The surface covered by this antibody Fv lay on a DM2 domain-containing protein from Tetrabaena socialis. It comprised a loop near the N-terminus, a helical face with its neighbouring loops, and a loop near the C-terminus. Every structure and binding outcome described here was computed, and none was measured.

Target: MRRSIWEQDTQCAISDQLADFLHISRGTRISRVAVTRLINEYIKARNLRDPQDRYKILPDKGLADLFGATTGVTFFNYQKFLTAHFLSRPTIFQSRTVDR

Starting Fv: VH: QVQLVESGPEMRKPGESLKISCKTSGYTFTDYYIAWVRQLPGKGLQWMGIIDPADSKTRYHPSVQGHVTMSTDSSLTTAYLQWSSLKASDTGIYYCARGDGFRDFGPAMGSWGQGTLVTVSS VL: DIQLTQSPDSLAVSLGERATINCKSSQSLLNEDLELDALAWYQHKSGQPPKLLFFWAAGRNSGVSDRFSGSGSGTDFTLTIDNLQAEDVALYYCQHYLNFPFNFGQGTKLEIK

Predicted structure:
């Protein structure tokens, strides 16, 4: 299966709030794609999608506290609510490998 | 609020060099990608490439690889597109655009410059 | 490289009617990690820069009329314009951003019938 260029295994420092939400140790480095997978699993497990609009998210209290928002949350825009929780910036360009 | 203002129209002869600019304002320059898109006469839009101002990494469309150079100057919040040797077939309109999806995991271009007309003829 | 083919190349639609523009990708545009299709739609009117209509196939850009809708997934995508207005006369492009190069479709010219 071909991976897109949008995510590589870029490990990022994350906020304590995000680490706690994900139930991982504070100080753990994790990629933004891995966080996105975990949040999408959370959304599915808690049935937080609008049954009338598959792109609309109806956050529960935990997710709303994480995002800092309760309305207007969609799969198209929720990444912007995560940005403050990433203490280093992901990129669409792969990290430079050892010179080749 | 977000603005991309391109340099003015250019007239050149084949073989001449050219550097056009895209001055940005209203946002943090290094947080978003800059794309260049052109429209040649009688043709549709063509993606030319993308540059990350944070580290100057680039990707070029194969059709322009080796022919153009993209760069930025973060102190001036400006992106550049340049040719060392123009061809008549470079005549067209050149747009810079901000890739709005960096923070939302996408380079869809929500903010555009007004376009720079480049005319290359003998 | 991923190629996008739009259909039709041009169409004429009466005021108040529905216009439908299709975009077909040579490969699936699904980003499985994000669960979104890496496709955008643009409107390009003469004398203006292109305007982003949709991103991730169905995400409406700010300021885009609700008469417009984006839909589809995988390899098949549709831009629909309901209740067509005179100001909708333009060229329309799809573009993908799954892998480099981020090619546009060839464009579709929309005219009033």
């Amino acid at each position: 299966m071909r991976r897109s260029i949008w995510e590589q295994d870029t490990q990022c420092a994350i906020s304590d709030q995000l680490a706690d939400f994900l139930h991982i140790s504070r100080g753990t480095r994790i990629s933004r794609v891995a966080v996105t997978r975990l949040i999408n699993e959370y959304i599915k497990a808690r049935n937080l999608r609008d049954p009338q609009d598959r792109y609309k998210i109806l956050p529960d209290k935990g997710l709303a506290d994480l995002f800092g928002a309760t309305t207007g949350v969609t799969f198209f825009n929720y990444q912007k609510f995560l940005t403050a929780h990433f203490l280093s910036r992901p990129t669409i360009f792969q990290s430079r490998t050892v010179d080749r | 609020q977000v603005q991309l203002v391109e340099s003015g129209p250019e007239m050149r002869k084949p073989g001449e060099s050219l550097k056009i600019s895209c001055k940005t304002s209203g946002y943090t320059f290094t947080d978003y990608y800059i794309a260049w898109v052109r429209q040649l006469p009688g043709k549709g839009l063509q993606w030319m490439g993308i540059i990350d101002p944070a580290d100057s990494k680039t990707r070029y469309h194969p059709s322009v690889q080796g022919h153009v150079t993209m760069s930025t100057d973060s102190s001036l919040t400006t992106a550049y597109l340049q040719w060392s040797s123009l061809k008549a077939s470079d005549t067209g309109i050149y747009y810079c655009a901000r890739g709005d999806g960096f923070r939302d995991f996408g380079p869809a271009m929500g903010s555009w410059g007004q376009g720079t007309l480049v005319t290359v003829s003998s | 490289d991923i190629q996008l083919t739009q259909s039709p190349d041009s169409l004429a639609v009466s005021l108040g009617e529905r216009a439908t523009i299709n975009c077909k990708s040579s490969q699936s545009l699904l980003n499985e990690d994000l669960e979104l299709d890496a496709l955008a739609w643009y409107q390009h009117k003469s004398g203006q820069p292109p305007k982003l209509l949709f991103f991730w196939a169905a995400g409406r850009n700010s300021g885009v009329s609700d008469r417009f809708s984006g839909s589809g997934s995988g390899t098949d995508f549709t831009l629909t314009i309901d209740n067509l207005q005179a100001e909708d006369v333009a060229l329309y492009y799809c573009q993908h951003y799954l892998n480099f190069p981020f090619n546009f479709g060839q464009g579709t010219k929309l005219e009033i019938k």

Numbering runs sequentially along each chain. Antibody residues are marked heavy or light, and all others belong to the target. Initially, light CDR3 lay along S4 to W6, light CDR1 and CDR2 covered V33, T36, R37, Y55 and F76, and heavy CDR1 and CDR2 met R89, I92 and F93. Each mutant was compared with the parent sequence, the best design up to that point.

## Mutant 1

Under light D33S, G59D and Y97L, predicted affinity moved sharply downward. In the parent sequence, light D33 formed a salt bridge with R37, light Y97 made a backbone hydrogen bond to W6, and light G59 grazed F76. The mutant had no reliable pose, so the cause could not be traced.

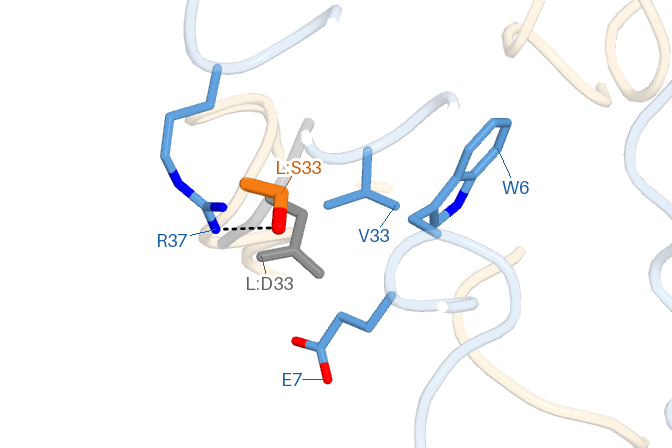
Light D33S near W6, E7, V33 and R37, with the old side chain gray, the new one orange and target residues blue. Here and below, any dashes link polar atoms that lie close in one sampled model; the description keeps to bonds found in a majority of the models.

## Mutant 2

For heavy D104E with light L34Y and A58M, the model expected binding to rise. The longer heavy E104 reached K80 for a salt bridge. Light L34 had packed on T36, whereas the tyrosine also covered W6, V33 and Q79, and light M58 added F76 to its Y55 contact. Larger side chains probably filled spare room, though none could be credited alone. This became the parent sequence.

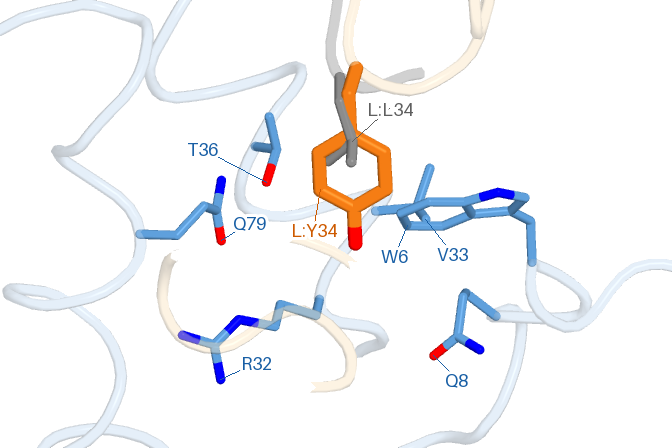
Light L34Y beside W6, V33, T36 and Q79.

## Mutant 3

With light L36I, G59V and N99W, the modelled complex seemed more loosely bound. Light I36 added F75 to its F76 contact, light V59 settled on F76, and light W99 lay against R3 and S4. Across the interface, however, heavy R103 and E104 lost contacts with K80 and T83, which may have outweighed the new packing.

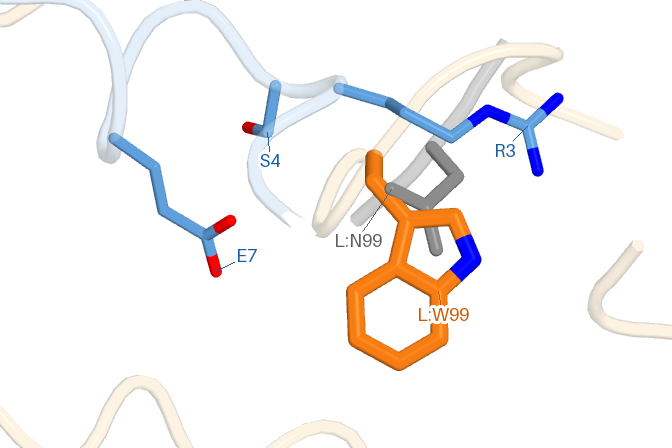
Light N99W beside R3, S4 and E7.

## Mutant 4

When heavy I50M was introduced, the target was predicted to find the Fv an essentially unchanged partner. The methionine kept the CDR2 contact with F93 and also reached W6, but the salt bridge from heavy E104 to K80 disappeared. Gains and losses apparently balanced, and the parent sequence stayed.

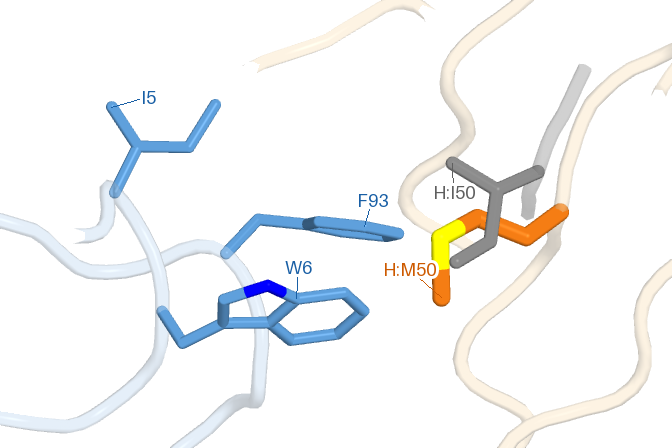
Heavy I50M near I5, W6 and F93.

## Mutant 5

Once heavy K57V and F102I and light D33M were made, predicted recognition deteriorated. The pose shifted: heavy V57 left F93 for R2, and light M33 gave up V33 and R37 for W6 and Q8. Heavy I102 kept W6 and R32 and added E7 and Q79, but heavy R103 came close to the similarly charged R32. Loosened packing on I92 and F93 plausibly contributed.

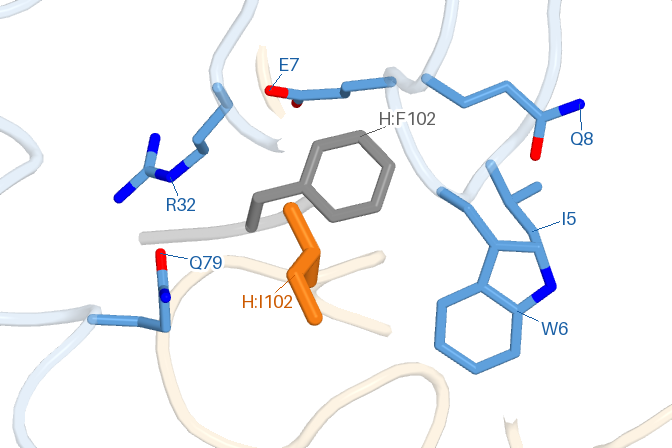
Heavy F102I among W6, E7, R32 and Q79.

## Mutant 6

Under heavy R59F with light Y34R and G59H, computed affinity moved downward. Light R34 gained a salt bridge with E7 but surrendered the tyrosine's packing on W6, V33 and T36, a largely nonpolar patch likely to suit a ring better. Light H59 rested on F76, heavy F59 only brushed I5, and again the pose shifted.

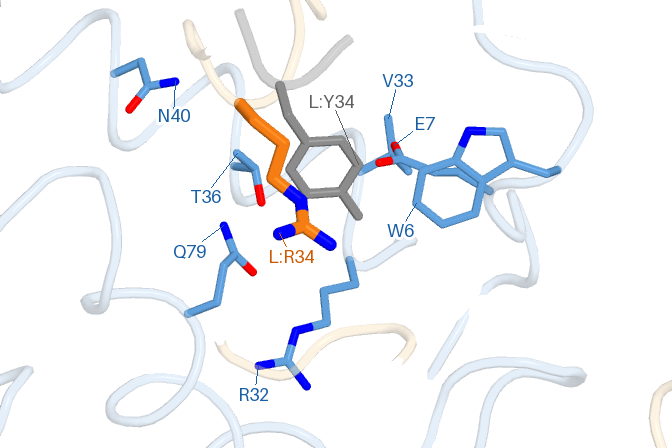
Light Y34R near W6, E7, V33, T36 and Q79.

## Mutant 7

For heavy D55A with light L36A and F102S, the model expected binding to fall steeply. Of the original residues, only light L36 had a steady contact in this parent sequence, on F76. Trimming hydrophobic side chains may have removed support for the interface, but no dependable pose emerged to show it.

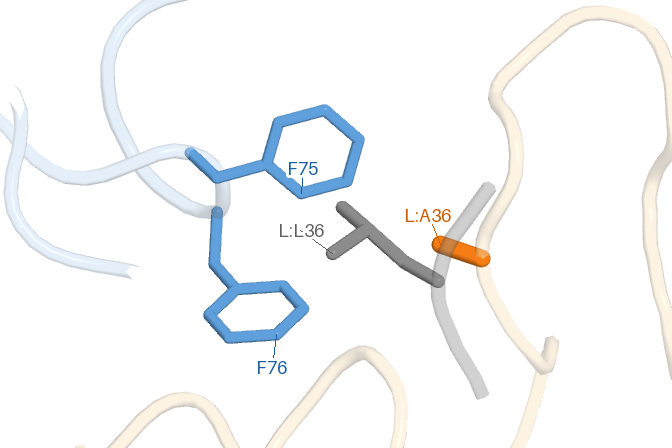
Light L36A beside F75 and F76.

## Mutant 8

With heavy D31S and R103Y and light N99L, the predicted complex seemed about as tightly bound, and the parent sequence was kept. Heavy Y103 reproduced the arginine's packing on T83 and its hydrogen bond to K80, a main-chain bond that needs no particular side chain. Heavy S31 and light L99 remained peripheral.

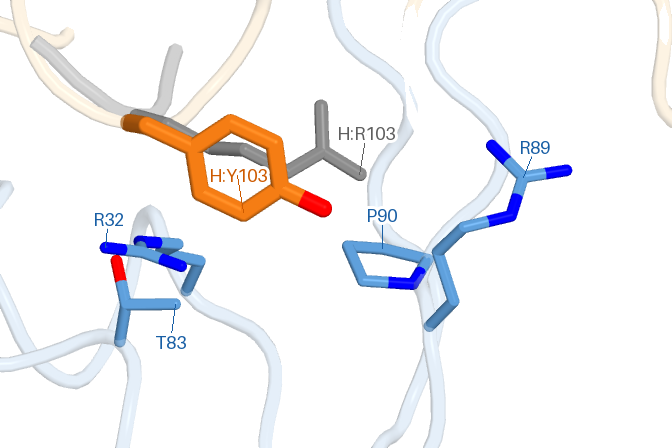
Heavy R103Y near R32, T83, R89 and P90.

## Mutant 9

When heavy K57E, E104F and F105I were engineered in, the target was expected to find the Fv a looser partner. Heavy F104 packed on N77 and K80 but could not form the glutamate's salt bridge, one possible cost. Heavy E57 still lay on F93, and heavy position 105 had no lasting contact before or after.

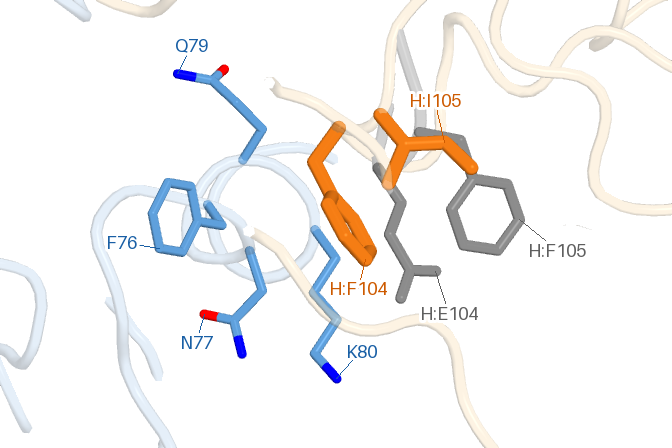
Heavy E104F and F105I near F76, N77, Q79 and K80.

## Mutant 10

Once light G59V was made alone, modelled recognition deteriorated. The valine packed on F76, which the glycine had only skimmed, but the pose shifted and heavy Y33, D52 and K57 lost packing on I92 and F93. Every earlier mutant with a side chain here had also fared worse, suggesting that this CDR2 position needed glycine's small size or backbone freedom.

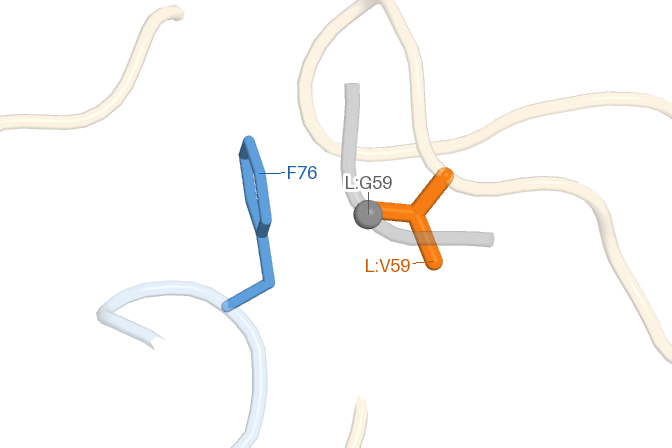
Light G59V beside F76.

## Mutant 11

Under light N31T, predicted affinity moved upward. The asparagine in CDR1 had hardly reached W6, whereas the threonine packed against it, perhaps because its methyl group suited the indole ring. Heavy F102 gained T91 and light D33 a backbone hydrogen bond to N40, although light L98 lost hydrogen bonds and light E32 approached the acidic E7. The mutation was carried forward.

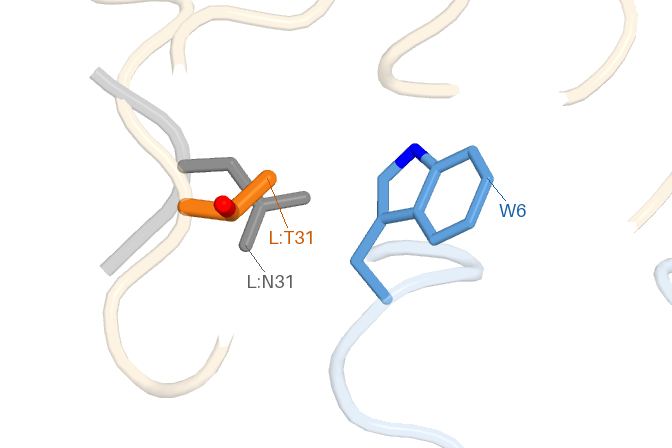
Light N31T beside W6.

## Mutant 12

For heavy K57E with light G59Q and F102I, the model expected binding to fall a long way. Light F102 had by now been packing on I5 and I92, and the isoleucine held neither. Light Q59 put a side chain against F76 again, and heavy E104 lost N77 and K80. Heavy E57 kept F93, so the light mutations were the more obvious suspects.

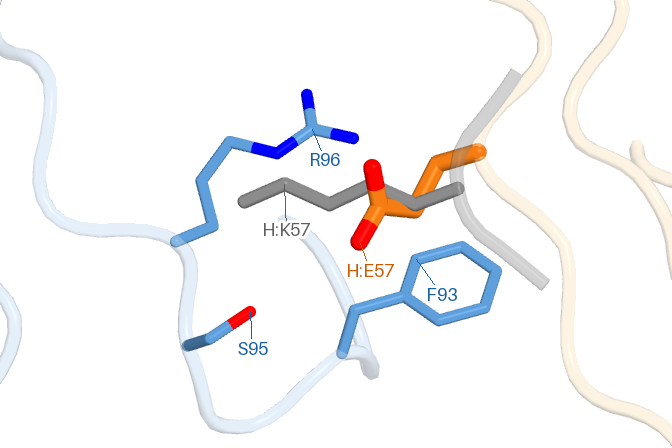
Heavy K57E near F93, S95 and R96.

## Mutant 13

With light F102Y alone, the computed complex seemed far more loosely bound. The tyrosine kept I92 but lost I5, and heavy F102 came off T91. Only a hydroxyl had been added, so this hydrophobic site under light CDR3 probably had little tolerance for extra length or polarity.

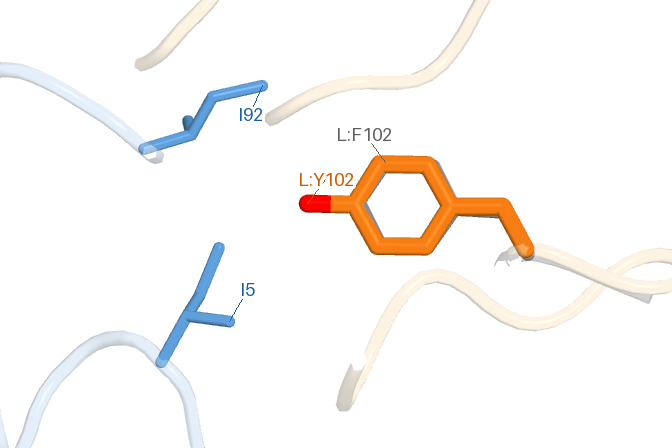
Light F102Y beside I5 and I92.

## Mutant 14

When heavy D31N and D52S and light D33P were combined, the target was predicted to find the Fv much the same partner. Heavy S52 lost a salt bridge with R89, while heavy N31 gained a hydrogen bond to it. Light P33 kept V33 but released R37 and N40. Neither salt bridge appeared indispensable in this combination, and the parent sequence stayed.

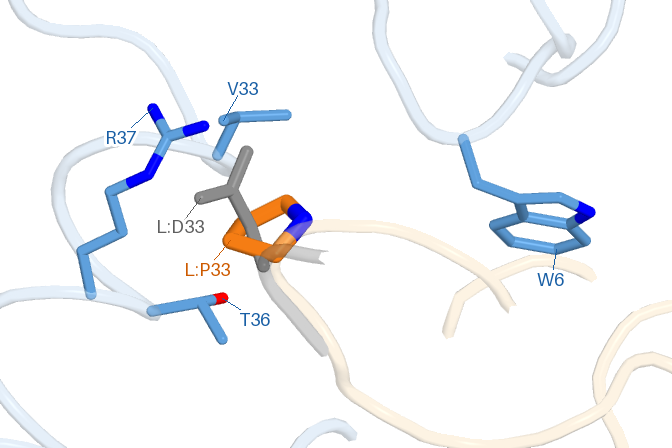
Light D33P near W6, V33, T36 and R37.

## Mutant 15

Once heavy E104D and light Y97F and F102M were made, predicted recognition continued about unaltered, and none was kept. The shorter heavy D104 lost N77 and K80, while light F97 retained the backbone hydrogen bond to W6. Light M102 traded I5 and I92 for W6. Its flexible, nonpolar chain may have adapted where other replacements could not, or new heavy contacts with W6, Q79 and R89 may have compensated.

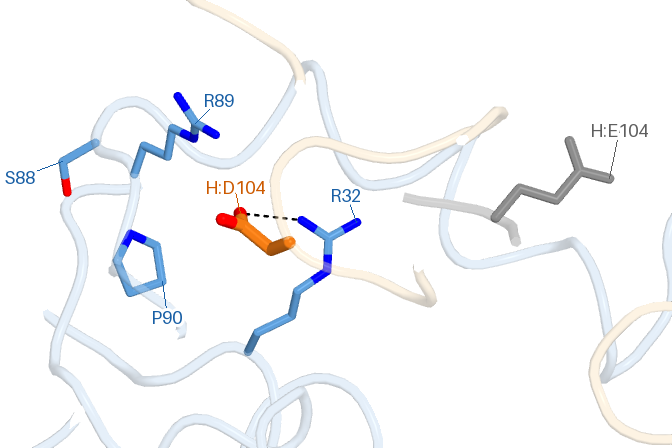
Heavy E104D near R32, S88, R89 and P90, with the old binder laid onto the new pose.

## Mutant 16

Under heavy D31R, A54D and R103Q, modelled affinity moved upward. Heavy R31 made a backbone hydrogen bond to R89, which the aspartate had only grazed. Heavy D54 remained at the fringe of R89, and heavy Q103 gave up packing on T83. Less positive charge near R32 might have helped, but the contacts did not clearly explain the gain. All three mutations entered the parent sequence.

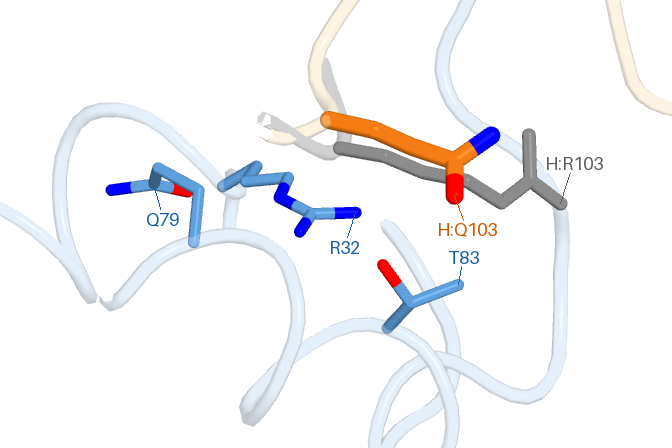
Heavy R103Q near R32, Q79 and T83.

## Mutant 17

For heavy Y33R and T58L with light F102W, the model expected binding to fall heavily. Heavy Y33 had hydrogen-bonded to the I92 backbone and packed on I92 and F93, and light F102 had covered I5 and I92. None of the new residues held a steady contact, and the pose shifted. A charge and an oversized ring probably both fitted this hydrophobic patch poorly.

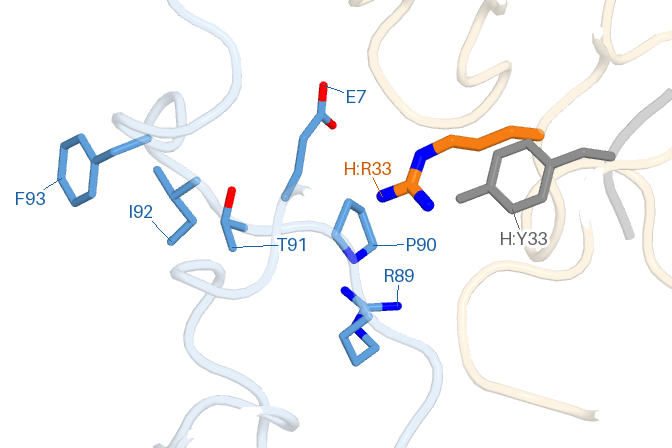
Heavy Y33R near R89, T91, I92 and F93.

## Mutant 18

With heavy D52E and F102L and light Y34T, the predicted complex seemed much more loosely bound. Light T34 lost the tyrosine's broad packing, and heavy L102 lost T91 and I92. Heavy E52 kept R89 and F93 and added a hydrogen bond to T91, but new polar contacts apparently could not make up for the missing rings.

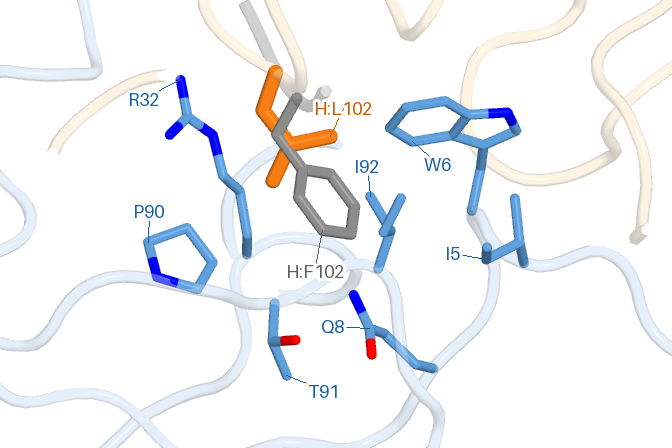
Heavy F102L among W6, R32, P90, T91 and I92.

## What the target wants

The best design was mutant 16, predicted to bind far better than the start and with a confidently modelled interface. It carried heavy D31R, A54D, R103Q and D104E, and light N31T, L34Y and A58M.

Final Fv: VH: QVQLVESGPEMRKPGESLKISCKTSGYTFTRYYIAWVRQLPGKGLQWMGIIDPDDSKTRYHPSVQGHVTMSTDSSLTTAYLQWSSLKASDTGIYYCARGDGFQEFGPAMGSWGQGTLVTVSS VL: DIQLTQSPDSLAVSLGERATINCKSSQSLLTEDYELDALAWYQHKSGQPPKLLFFWAMGRNSGVSDRFSGSGSGTDFTLTIDNLQAEDVALYYCQHYLNFPFNFGQGTKLEIK

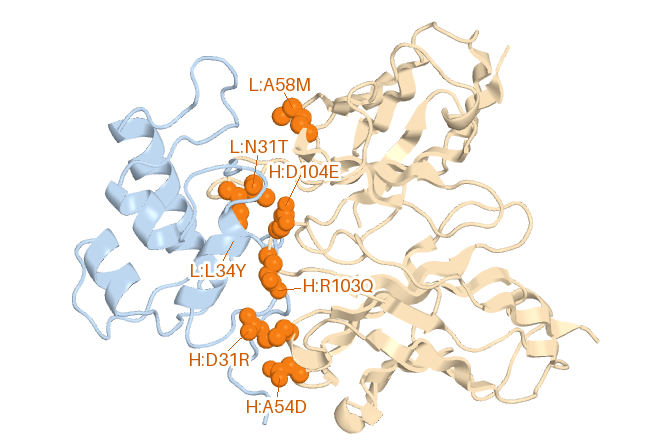
The final complex, with the target pale blue, the binder pale orange and side chains that differ from the start as orange spheres.

The predictions favored close, largely aromatic packing around W6 and the patch formed by I5, I92 and F93, supplied by heavy Y33 and F102 and light Y34, F100 and F102. Threonine at light 31 helped beside W6, and light L36, W56 and M58 gave F76 a hydrophobic cover. The clearest single-mutation evidence supported light T31, glycine over valine at light 59, and phenylalanine over tyrosine at light 102.

Acidic residues at heavy 52 and 104 and light 33 complemented R89, K80 and R37, although each salt bridge could be lost in some combination without a clear predicted cost. Heavy 31 and 103 accepted varied side chains. The predictions argued against any tested side chain at light 59, against bulkier or polar residues at light 102, against combinations that replaced the rings at heavy 33, heavy 102 or light 34, and against local packing gained at the expense of the overall pose.